Side-chain replacements in a minibinder against 4-hydroxy-3-methylbut-2-enyl diphosphate reductase

The target, from the Spirochaetales enzyme: MEVRRAKVLGFCMGVRRAVDMAAEAVALPGAKAPSADTGSRVYTLGPLIHNPQALESLKGLGVEILKEDNLPSCLDNSTVIIRAHGVAPQIEADLVRRGAHVVDATCPRVKASQMKAKALASQGYRIFLAGEKNHAEIIGMQGYVASELCAVVGDQDEAERAAKELCEKNKNIKTALIGQTTITPEEYLAIGEGIKKIFPDLEIINSICGATRDRQEALRDLCTKVDGMIIAGGKRSANTRRLLDIARAEFARLDGSGVARKAWLVETPDEIPSEAFAYSVIGLAAGASTPDSIIDAMEAALRIQPPFLP

The starting binder, 64 residues long: MTKEEKALVKEVREQKNKLKEMEKNKDPDAERAFFYLYRTYPFILKLKPKDSEAYQKIKKILVS

The predicted pose of the binder on its target:
Amino acid sequence: MEVRRAKVLGFCMGVRRAVDMAAEAVALPGAKAPSADTGSRVYTLGPLIHNPQALESLKGLGVEILKEDNLPSCLDNSTVIIRAHGVAPQIEADLVRRGAHVVDATCPRVKASQMKAKALASQGYRIFLAGEKNHAEIIGMQGYVASELCAVVGDQDEAERAAKELCEKNKNIKTALIGQTTITPEEYLAIGEGIKKIFPDLEIINSICGATRDRQEALRDLCTKVDGMIIAGGKRSANTRRLLDIARAEFARLDGSGVARKAWLVETPDEIPSEAFAYSVIGLAAGASTPDSIIDAMEAALRIQPPFLP
Amino acid sequence: MTKEEKALVKEVREQKNKLKEMEKNKDPDAERAFFYLYRTYPFILKLKPKDSEAYQKIKKILVS
């Protein structure tokens, strides 16, 4: 069996930055072991990234996870790290009021979008947020704009309906579109075209993460060269699930009405399906939140004959 | 504005203009330049009074 990696896979700069910031915080003098009632503690607000193996490694270093809905009343002598997909500004303010030293590990693409949304709203724009309504990045973004000034839209039809409703209330309002960093260019374009039918002067913000685009392009290229695909990453990772969807769609397009080549999302090497070892050339891709160690372990497992006997 | 603040505003403007040119030219390092700009200067803004001339100029550049 031959294993081929996508040209671009695994940790992006934003994720690597967030993980490094958490590791650095726990390594500073004065940091204390978990479970102590006194001394310095290091927390993340929710999971720092959507990868269970990376979270377990951080826990081993002494990083604890706070639940947003169950914060300690006092966070004196504590460092709280804001996750890569960001938070609403009210949550950051609450952490400060509880005494925390807040470290902002929000991805720069997310931070730029938060700043842009707030600035556009203050200039009288109505903001369309393209993305997943219940995703932490979108929830955090909504906190930068008054609720009556923004609408979350998930596809072209929803976008067009939201724009028509707005137009019935105010034909002359300035409008802007900001996308979740993991939205595909095709989805974003379709949403923008739906709104432009009603608001031709829509300002479309370049908010898509280049790391997302690059990984998706590398995946599509690899699909033309392999017999099947392993997507390494967390099952709760949106960017990883997008890669799986793209691989399946690409194989369906390439293979037509025949039996399409298969793609699998795999968190750990022991989850590799035995069927994958029947392929001559297997592709390996990984989402932006997948550590190098997992990618390396996955490749090693694929190159080794499966434990079952013929 | 102080001499240091004027230099900071100039630096942010130059970095923003460089990023715009890199994006226009599809420079492969544009994402790294974007990350530098939005990793660095939003943090610096938290250290400035929100009604200061330096704060307002830098914020305007970053959101432009």
């Amino acid at each position: 069996m031959e294993v081929r990696r996508a040209k671009v896979l695994g940790f992006c700069m934003g994720v690597r930055r967030a993980v490094d910031m958490a590791a650095e915080a726990v390594a500073l003098p004065g940091a204390k072991a978990p479970s102590a009632d006194t001394g310095s503690r290091v927390y993340t607000l929710g999971p720092l990234i959507h990868n269970p193996q990376a979270l377990e490694s951080l826990k081993g270093l002494g990083v604890e996870i706070l639940k947003e809905d169950n914060l300690p009343s006092c966070l004196d002598n504590s460092t709280v790290i804001i996750r890569a997909h960001g938070v609403a500004p009210q949550i950051e303010a609450d952490l400060v009021r509880r005494g925390a030293h807040v470290v902002d590990a929000t991805c720069p693409r997310v931070k730029a979008s938060q700043m842009k949304a707030k600035a556009l709203a203050s200039q009288g724009y109505r903001i369309f947020l393209a993305g997943e309504k219940n995703h932490a990045e979108i929830i955090g973004m909504q906190g930068y704009v008054a609720s009556e000034l923004c609408a979350v839209v998930g596809d072209q039809d929803e976008a067009e309906r939201a724009a028509k409703e707005l137009c019935e209330k105010n034909k002359n309002i300035k409008t802007a579109l900001i996308g979740q960093t993991t939205i595909t260019p095709e989805e974003y374009l379709a949403i923008g075209e739906g709104i432009k039918k009603i608001f031709p002067d829509l300002e479309i913000i370049n908010s898509i993460c280049g790391a997302t685009r690059d990984r998706q392009e590398a995946l599509r290229d690899l699909c033309t060269k392999v017999d099947g695909m392993i997507i390494a990453g967390g099952k709760r990772s949106a960017n990883t699930r997008r890669l799986l969807d793209i691989a399946r769609a690409e194989f369906a397009r390439l293979d037509g009405s025949g039996v399409a080549r298969k793609a699998w999302l795999v968190e750990t090497p022991d989850e590799i399906p035995s069927e994958a070892f029947a392929y001559s050339v297997i592709g390996l891709a990984a989402g932006a939140s997948t550590p190098d160690s997992i990618i390396d372990a996955m490749e090693a497992a694929l190159r080794i004959q499966p434990p079952f006997l013929p | 504005m102080t001499k240091e603040e004027k230099a900071l505003v100039k630096e942010v403007r130059e970095q923003k203009n460089k990023l715009k040119e890199m994006e226009k030219n599809k420079d492969p390092d544009a994402e790294r330049a974007f990350f530098y700009l939005y990793r660095t200067y939003p943090f610096i803004l938290k250290l400035k009074p929100k009604d200061s001339e330096a704060y307002q100029k830098i914020k305007k550049i970053l959101v432009s």

The site on the target is mostly helical. Met13, Pro108, Ala112, Met115 and Ala119 offer nonpolar surface, Arg17, Arg109, Lys111, Lys116 and Lys118 are basic, and Glu92 and Asp104 are acidic. All structures and binding changes here are computed, not measured.

Is p.Phe35Ile an upgrade over the starting binder?

Prediction: No, it is a downgrade. Position 35, in the binder's second helix, trades a flat ring for a branched aliphatic side chain. Neither design can be placed reliably on the target, so contacts cannot explain the result.

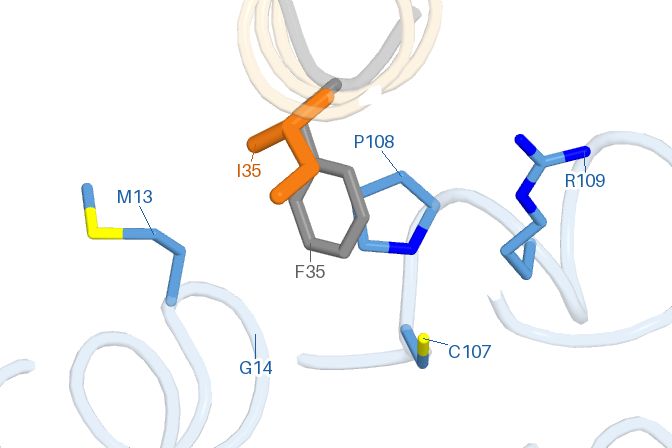
The p.Phe35Ile replacement, old side chain in gray and new in orange, with target Met13, Gly14 and Pro108 in blue. The close-ups each come from a single predicted structure, whose polar contacts are dashed; the text counts only contacts that most of the models share.

What is the net effect on binding of p.Phe35Leu in the starting binder?

Prediction: A net loss. Again there is no dependable pose, but since leucine and isoleucine both fall short, hydrophobicity alone seems insufficient here. The starting binder remains the current lead.

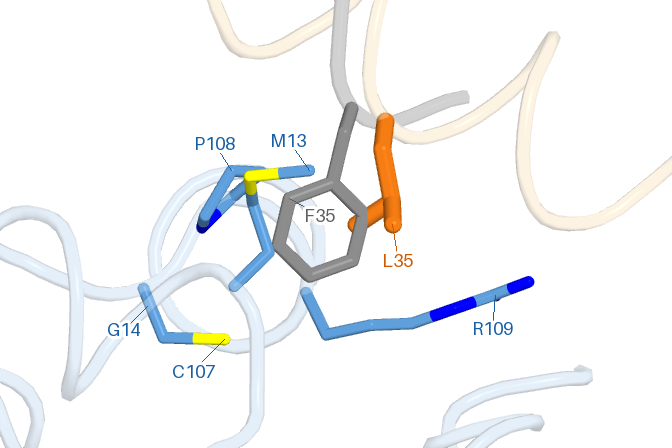
The p.Phe35Leu replacement beside target Met13, Gly14 and Pro108.

How does the p.Lys50Glu mutant bind compared with the current lead?

Prediction: It binds more tightly, and becomes the current lead. The binder now has a credible pose, although Glu50, in a loop, holds no lasting contact with the target. The charge reversal may suit a site rich in lysine and arginine.

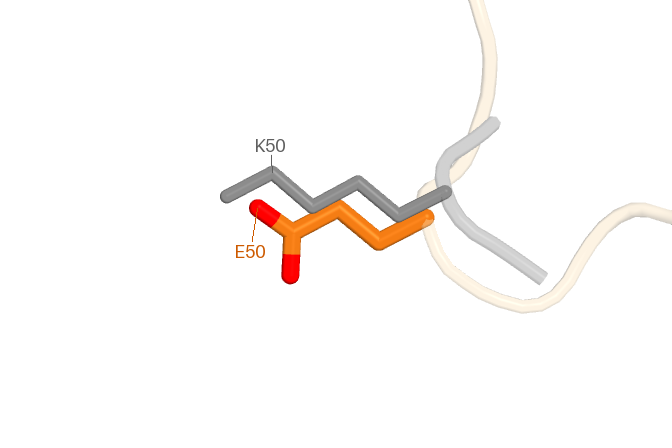
The p.Lys50Glu replacement, with no target residue near enough to draw.

How does binding shift, if at all, with p.Glu31Asp/p.Phe35Leu/p.Phe43Arg?

Prediction: It shifts sharply downward, and the pose becomes uncertain. In the current lead's second helix, Glu31 forms a salt bridge with target Arg109 and a hydrogen bond to the Gly210 backbone. Binder Phe35 rests against target Met13, Gly14, Arg17 and Pro108, and binder Phe43 against target Asp104. The shorter aspartate may not reach its partners, and leucine is already unfavorable alone, but the blame cannot be divided.

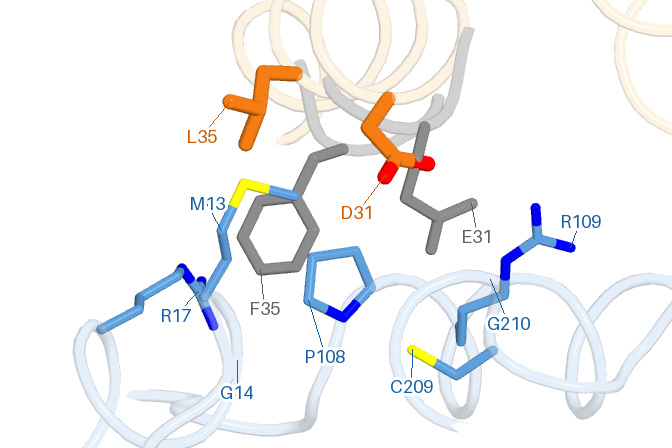
The p.Glu31Asp/p.Phe35Leu replacements overlaid on the earlier pose, with target Met13, Arg17, Arg109 and Gly210.

Is p.Arg32Glu/p.Lys59Phe an upgrade over the current lead?

Prediction: Yes, a large one, and both replacements carry forward. Binder residue 32 only grazes target Met13 before and after. In the third helix, Lys59 has no stable partner, whereas Phe59 lies against target Met115 and Ala119, and binder Val63 gains contact with target Lys116. New packing and reduced positive charge could each help, and neither replacement is tested alone.

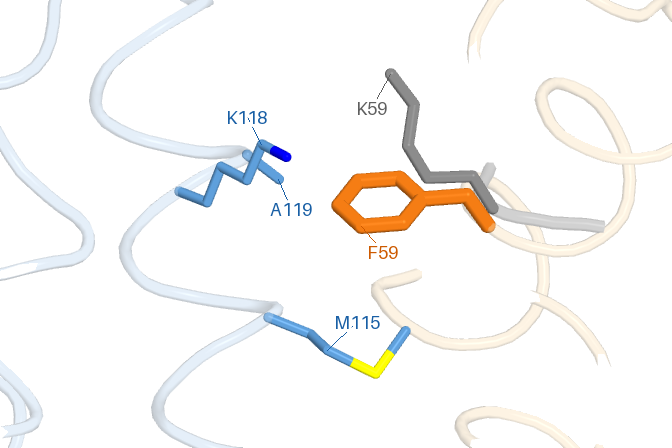
The p.Lys59Phe replacement with target Met115, Lys118 and Ala119.

What is the net effect on binding of p.Tyr38Met/p.Glu50Asp/p.Ser64Thr?

Prediction: A net loss. Binder Met38 keeps the tyrosine's contacts with target Pro108 and Ala112 and adds Lys111. Binder Glu50 by now forms a salt bridge with target Lys118, which Asp50 lacks, perhaps because it is shorter. Binder residue 64 loses a faint contact with target Lys116, and Glu31 its hydrogen bond to target Gly210. The lost polar contacts or the missing ring could be responsible.

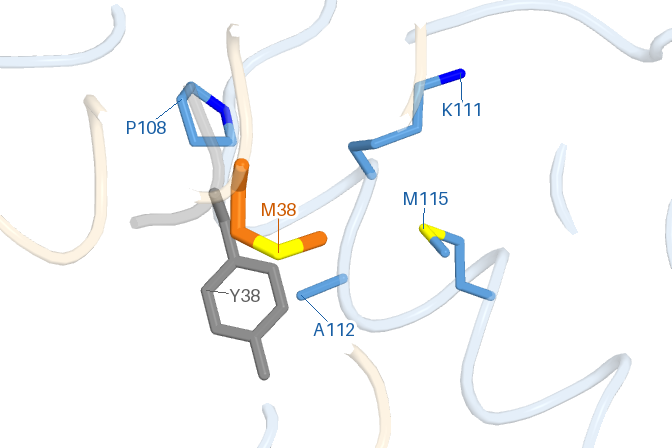
The p.Tyr38Met replacement with target Pro108, Lys111 and Ala112.

How does the p.Phe35Met mutant bind compared with the current lead?

Prediction: It binds about equally well, and is not kept. Methionine still covers target Met13 and Pro108 while giving up Gly14 and Arg17, which suggests that the first pair matters more. Its flexible, unbranched chain may fit where leucine and isoleucine do not.

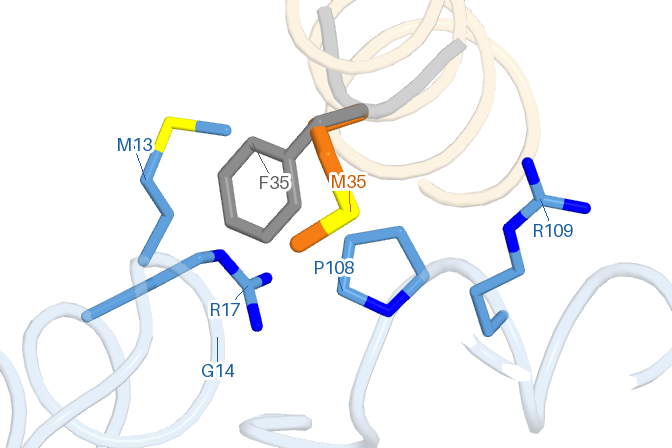
The p.Phe35Met replacement with target Met13, Gly14, Arg17 and Pro108.

Which way, if any, does binding shift with p.Phe35Arg/p.Tyr38Arg?

Prediction: It shifts far downward, leaving no trustworthy pose. Both original rings touch target Pro108, with Phe35 also on target Met13 and Tyr38 on target Ala112. Two arginines would probably bury charge on this nonpolar patch and be repelled by the target's nearby Arg17 and Arg109.

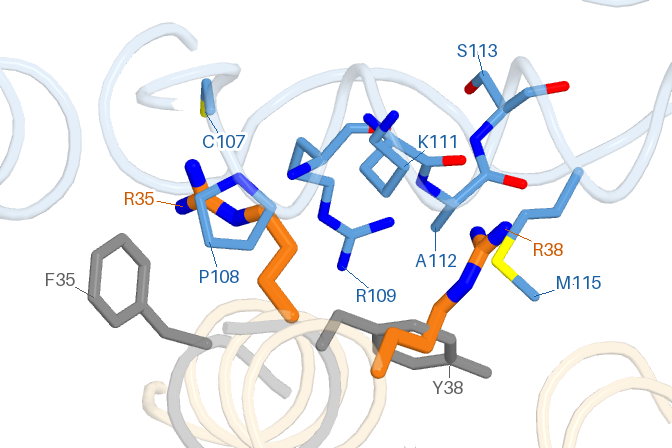
The p.Phe35Arg/p.Tyr38Arg replacements overlaid on the earlier pose, with target Pro108, Arg109 and Ala112.

Is p.Ile44Val an upgrade over the current lead?

Prediction: No, it is a sideways move, and Ile44 stays. Neither side chain at this second-helix position engages the target consistently, so losing a methyl group plausibly matters little. A new contact between binder Phe59 and target Lys118 brings no evident benefit.

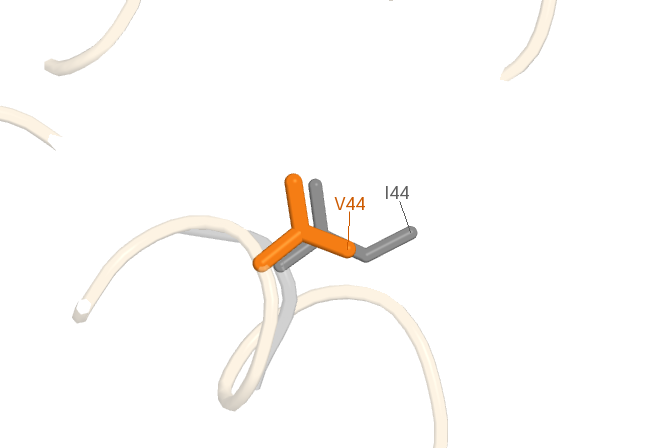
The p.Ile44Val replacement, with no target residue within drawing range.

What is the net effect on binding of p.Phe43Gln?

Prediction: A net gain, and the mutant becomes the current lead. Phe43 presses against target Asp104 and Lys111, whereas Gln43 only brushes Asp104. Elsewhere, binder Phe59 gains target Lys118, while Glu31 loses its hydrogen bond to target Gly210 and Phe35 leaves target Arg17. These contacts do not readily explain the gain, but an amide may suit charged neighbors better than a ring that screens them from water.

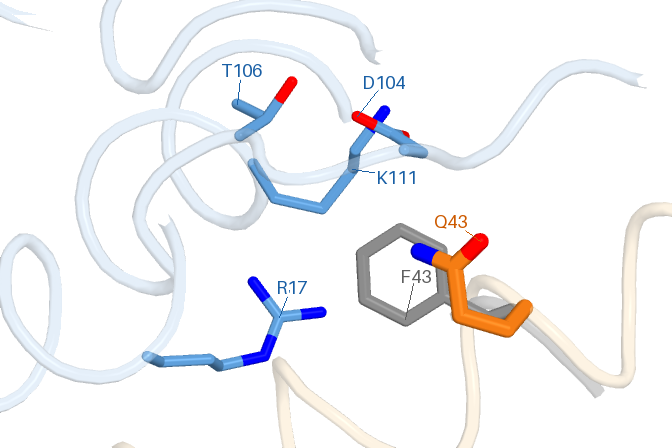
The p.Phe43Gln replacement with target Asp104, Thr106 and Lys111.

How does the p.Phe34Gln/p.Lys46Arg mutant bind compared with the current lead?

Prediction: It binds much more weakly. In the second helix, Phe34 lies against target Arg109 and Ala112, which Gln34 scarcely reaches. Binder Lys46 forms salt bridges with target Glu92 and Asp104, despite sitting near target Lys111, while Arg46 keeps only the Glu92 bridge. Binder Glu31 also loses its bridge to target Arg109. Either replacement could be costly.

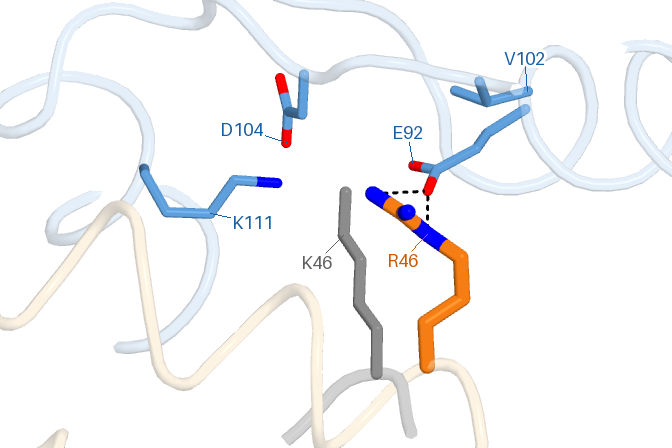
The p.Lys46Arg replacement with target Glu92, Asp104 and Lys111.

How does binding shift, if at all, with p.Phe34Gln alone?

Prediction: It shifts steeply downward. Residue 34 exchanges target Arg109 and Ala112 for Pro108, and binder Glu31 again loses its salt bridge. New bridges from binder Glu23 and Glu32 to target Arg109 and Arg17, respectively, do not compensate. The ring may hold Arg109 where Glu31 can pair with it. This replacement suffices for a large loss, leaving the effect of Arg46 unresolved.

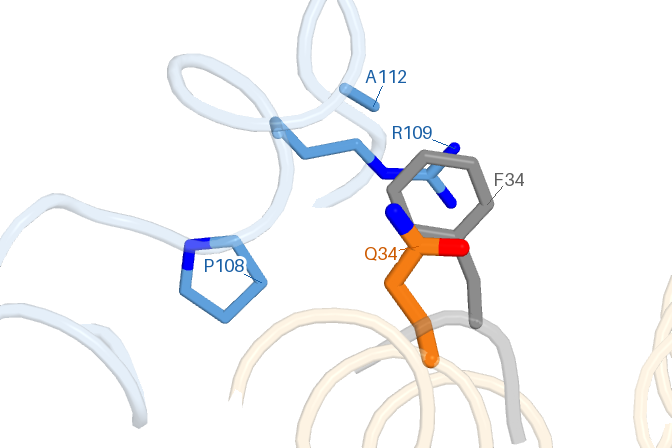
The p.Phe34Gln replacement with target Pro108, Arg109 and Ala112.

Is p.Val63Glu an upgrade over the current lead?

Prediction: No, it is a downgrade. Val63, in the third helix, nestles against target Met115, Lys116 and Ala119, and its backbone hydrogen-bonds to Lys116. Glutamate keeps that bond and the Ala119 contact, but trades the other packing for a salt bridge with Lys116. The charge pair apparently does not repay the lost nonpolar contact.

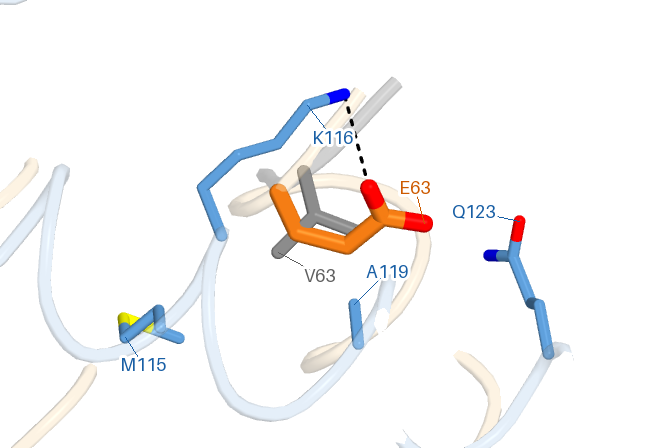
The p.Val63Glu replacement with target Met115, Lys116 and Ala119.

What is the net effect on binding of p.Phe35His/p.Arg39Gly/p.Phe59Glu?

Prediction: A net gain, and all three carry forward. Binder Arg39 puts a positive charge beside target Arg17, whereas Gly39 makes a backbone hydrogen bond to it. His35 keeps target Met13 and Pro108 but not Gly14 or Cys107. Glu59 gives up the ring's packing and only skims target Met115 and Lys118. Binder Gln43 and Lys46 settle against target Asp104, while Glu50 loses its bridge to target Lys118. Relief of repulsion at position 39 is a plausible cause, though it is not isolated.

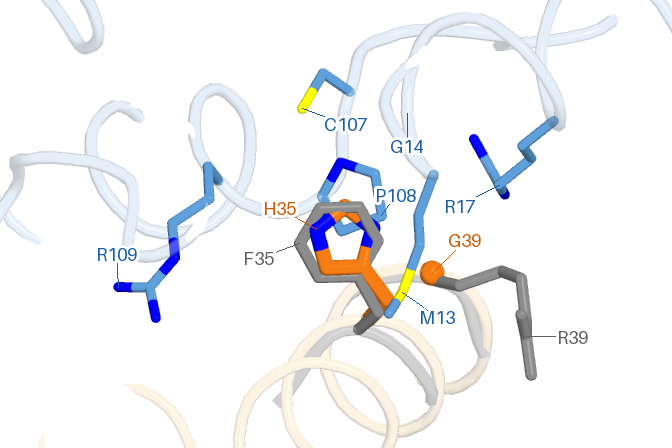
The p.Phe35His/p.Arg39Gly replacements with target Met13, Arg17 and Pro108.

How does the p.His35Phe mutant bind compared with the current lead?

Prediction: It binds about the same, so His35 stays. Phenylalanine regains target Gly14 and Cys107, while binder Lys46 loses its packing against target Asp104. The two rings appear interchangeable, which points to position 39, position 59 or both as the source of the preceding gain.

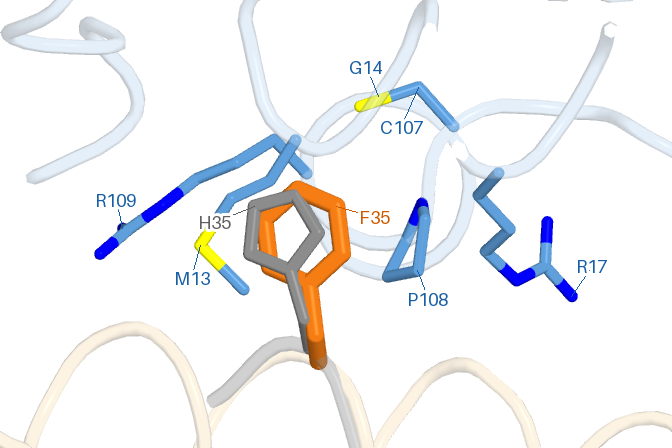
The p.His35Phe replacement with target Met13, Gly14, Cys107 and Pro108.

The best design overall is p.Arg32Glu/p.Phe35His/p.Arg39Gly/p.Phe43Gln/p.Lys50Glu/p.Lys59Glu relative to the start. It has a confidently modelled interface and is predicted to bind far better than the starting binder.

Its sequence: MTKEEKALVKEVREQKNKLKEMEKNKDPDAEEAFHYLYGTYPQILKLKPEDSEAYQKIEKILVS

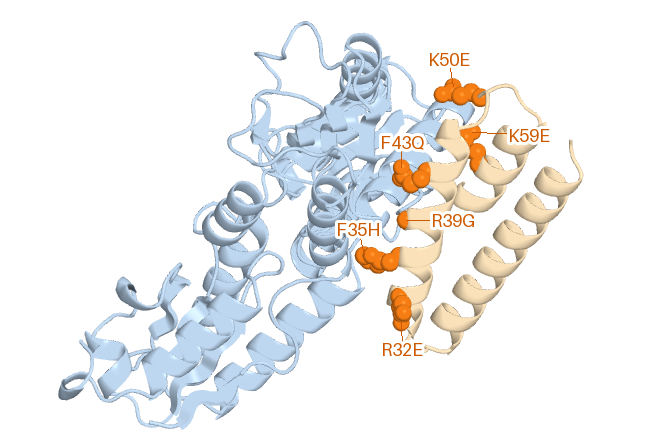
The whole final complex, target in pale blue and binder in pale orange, with side chains that differ from the start as orange spheres.

The predictions favor an interface carried by the binder's second helix. Phe34 covers target Arg109 and Ala112, Glu31 pairs with that arginine, and Tyr38 lies on target Pro108 and Ala112. Position 35 accepts phenylalanine, histidine or methionine against target Met13 and Pro108. Further along, polar Gln43 and positive Lys46 meet target Asp104, with the lysine also reaching target Glu92. Nonpolar Pro42, together with Leu62 and Val63 from the third helix, covers target Met115.

The predictions also favor less positive charge across binder positions 32, 39, 50 and 59, although only position 50 is tested alone. They disfavor glutamine at 34, branched aliphatic side chains at 35, arginines together at 35 and 38, and trading the packing of Val63 for a salt bridge.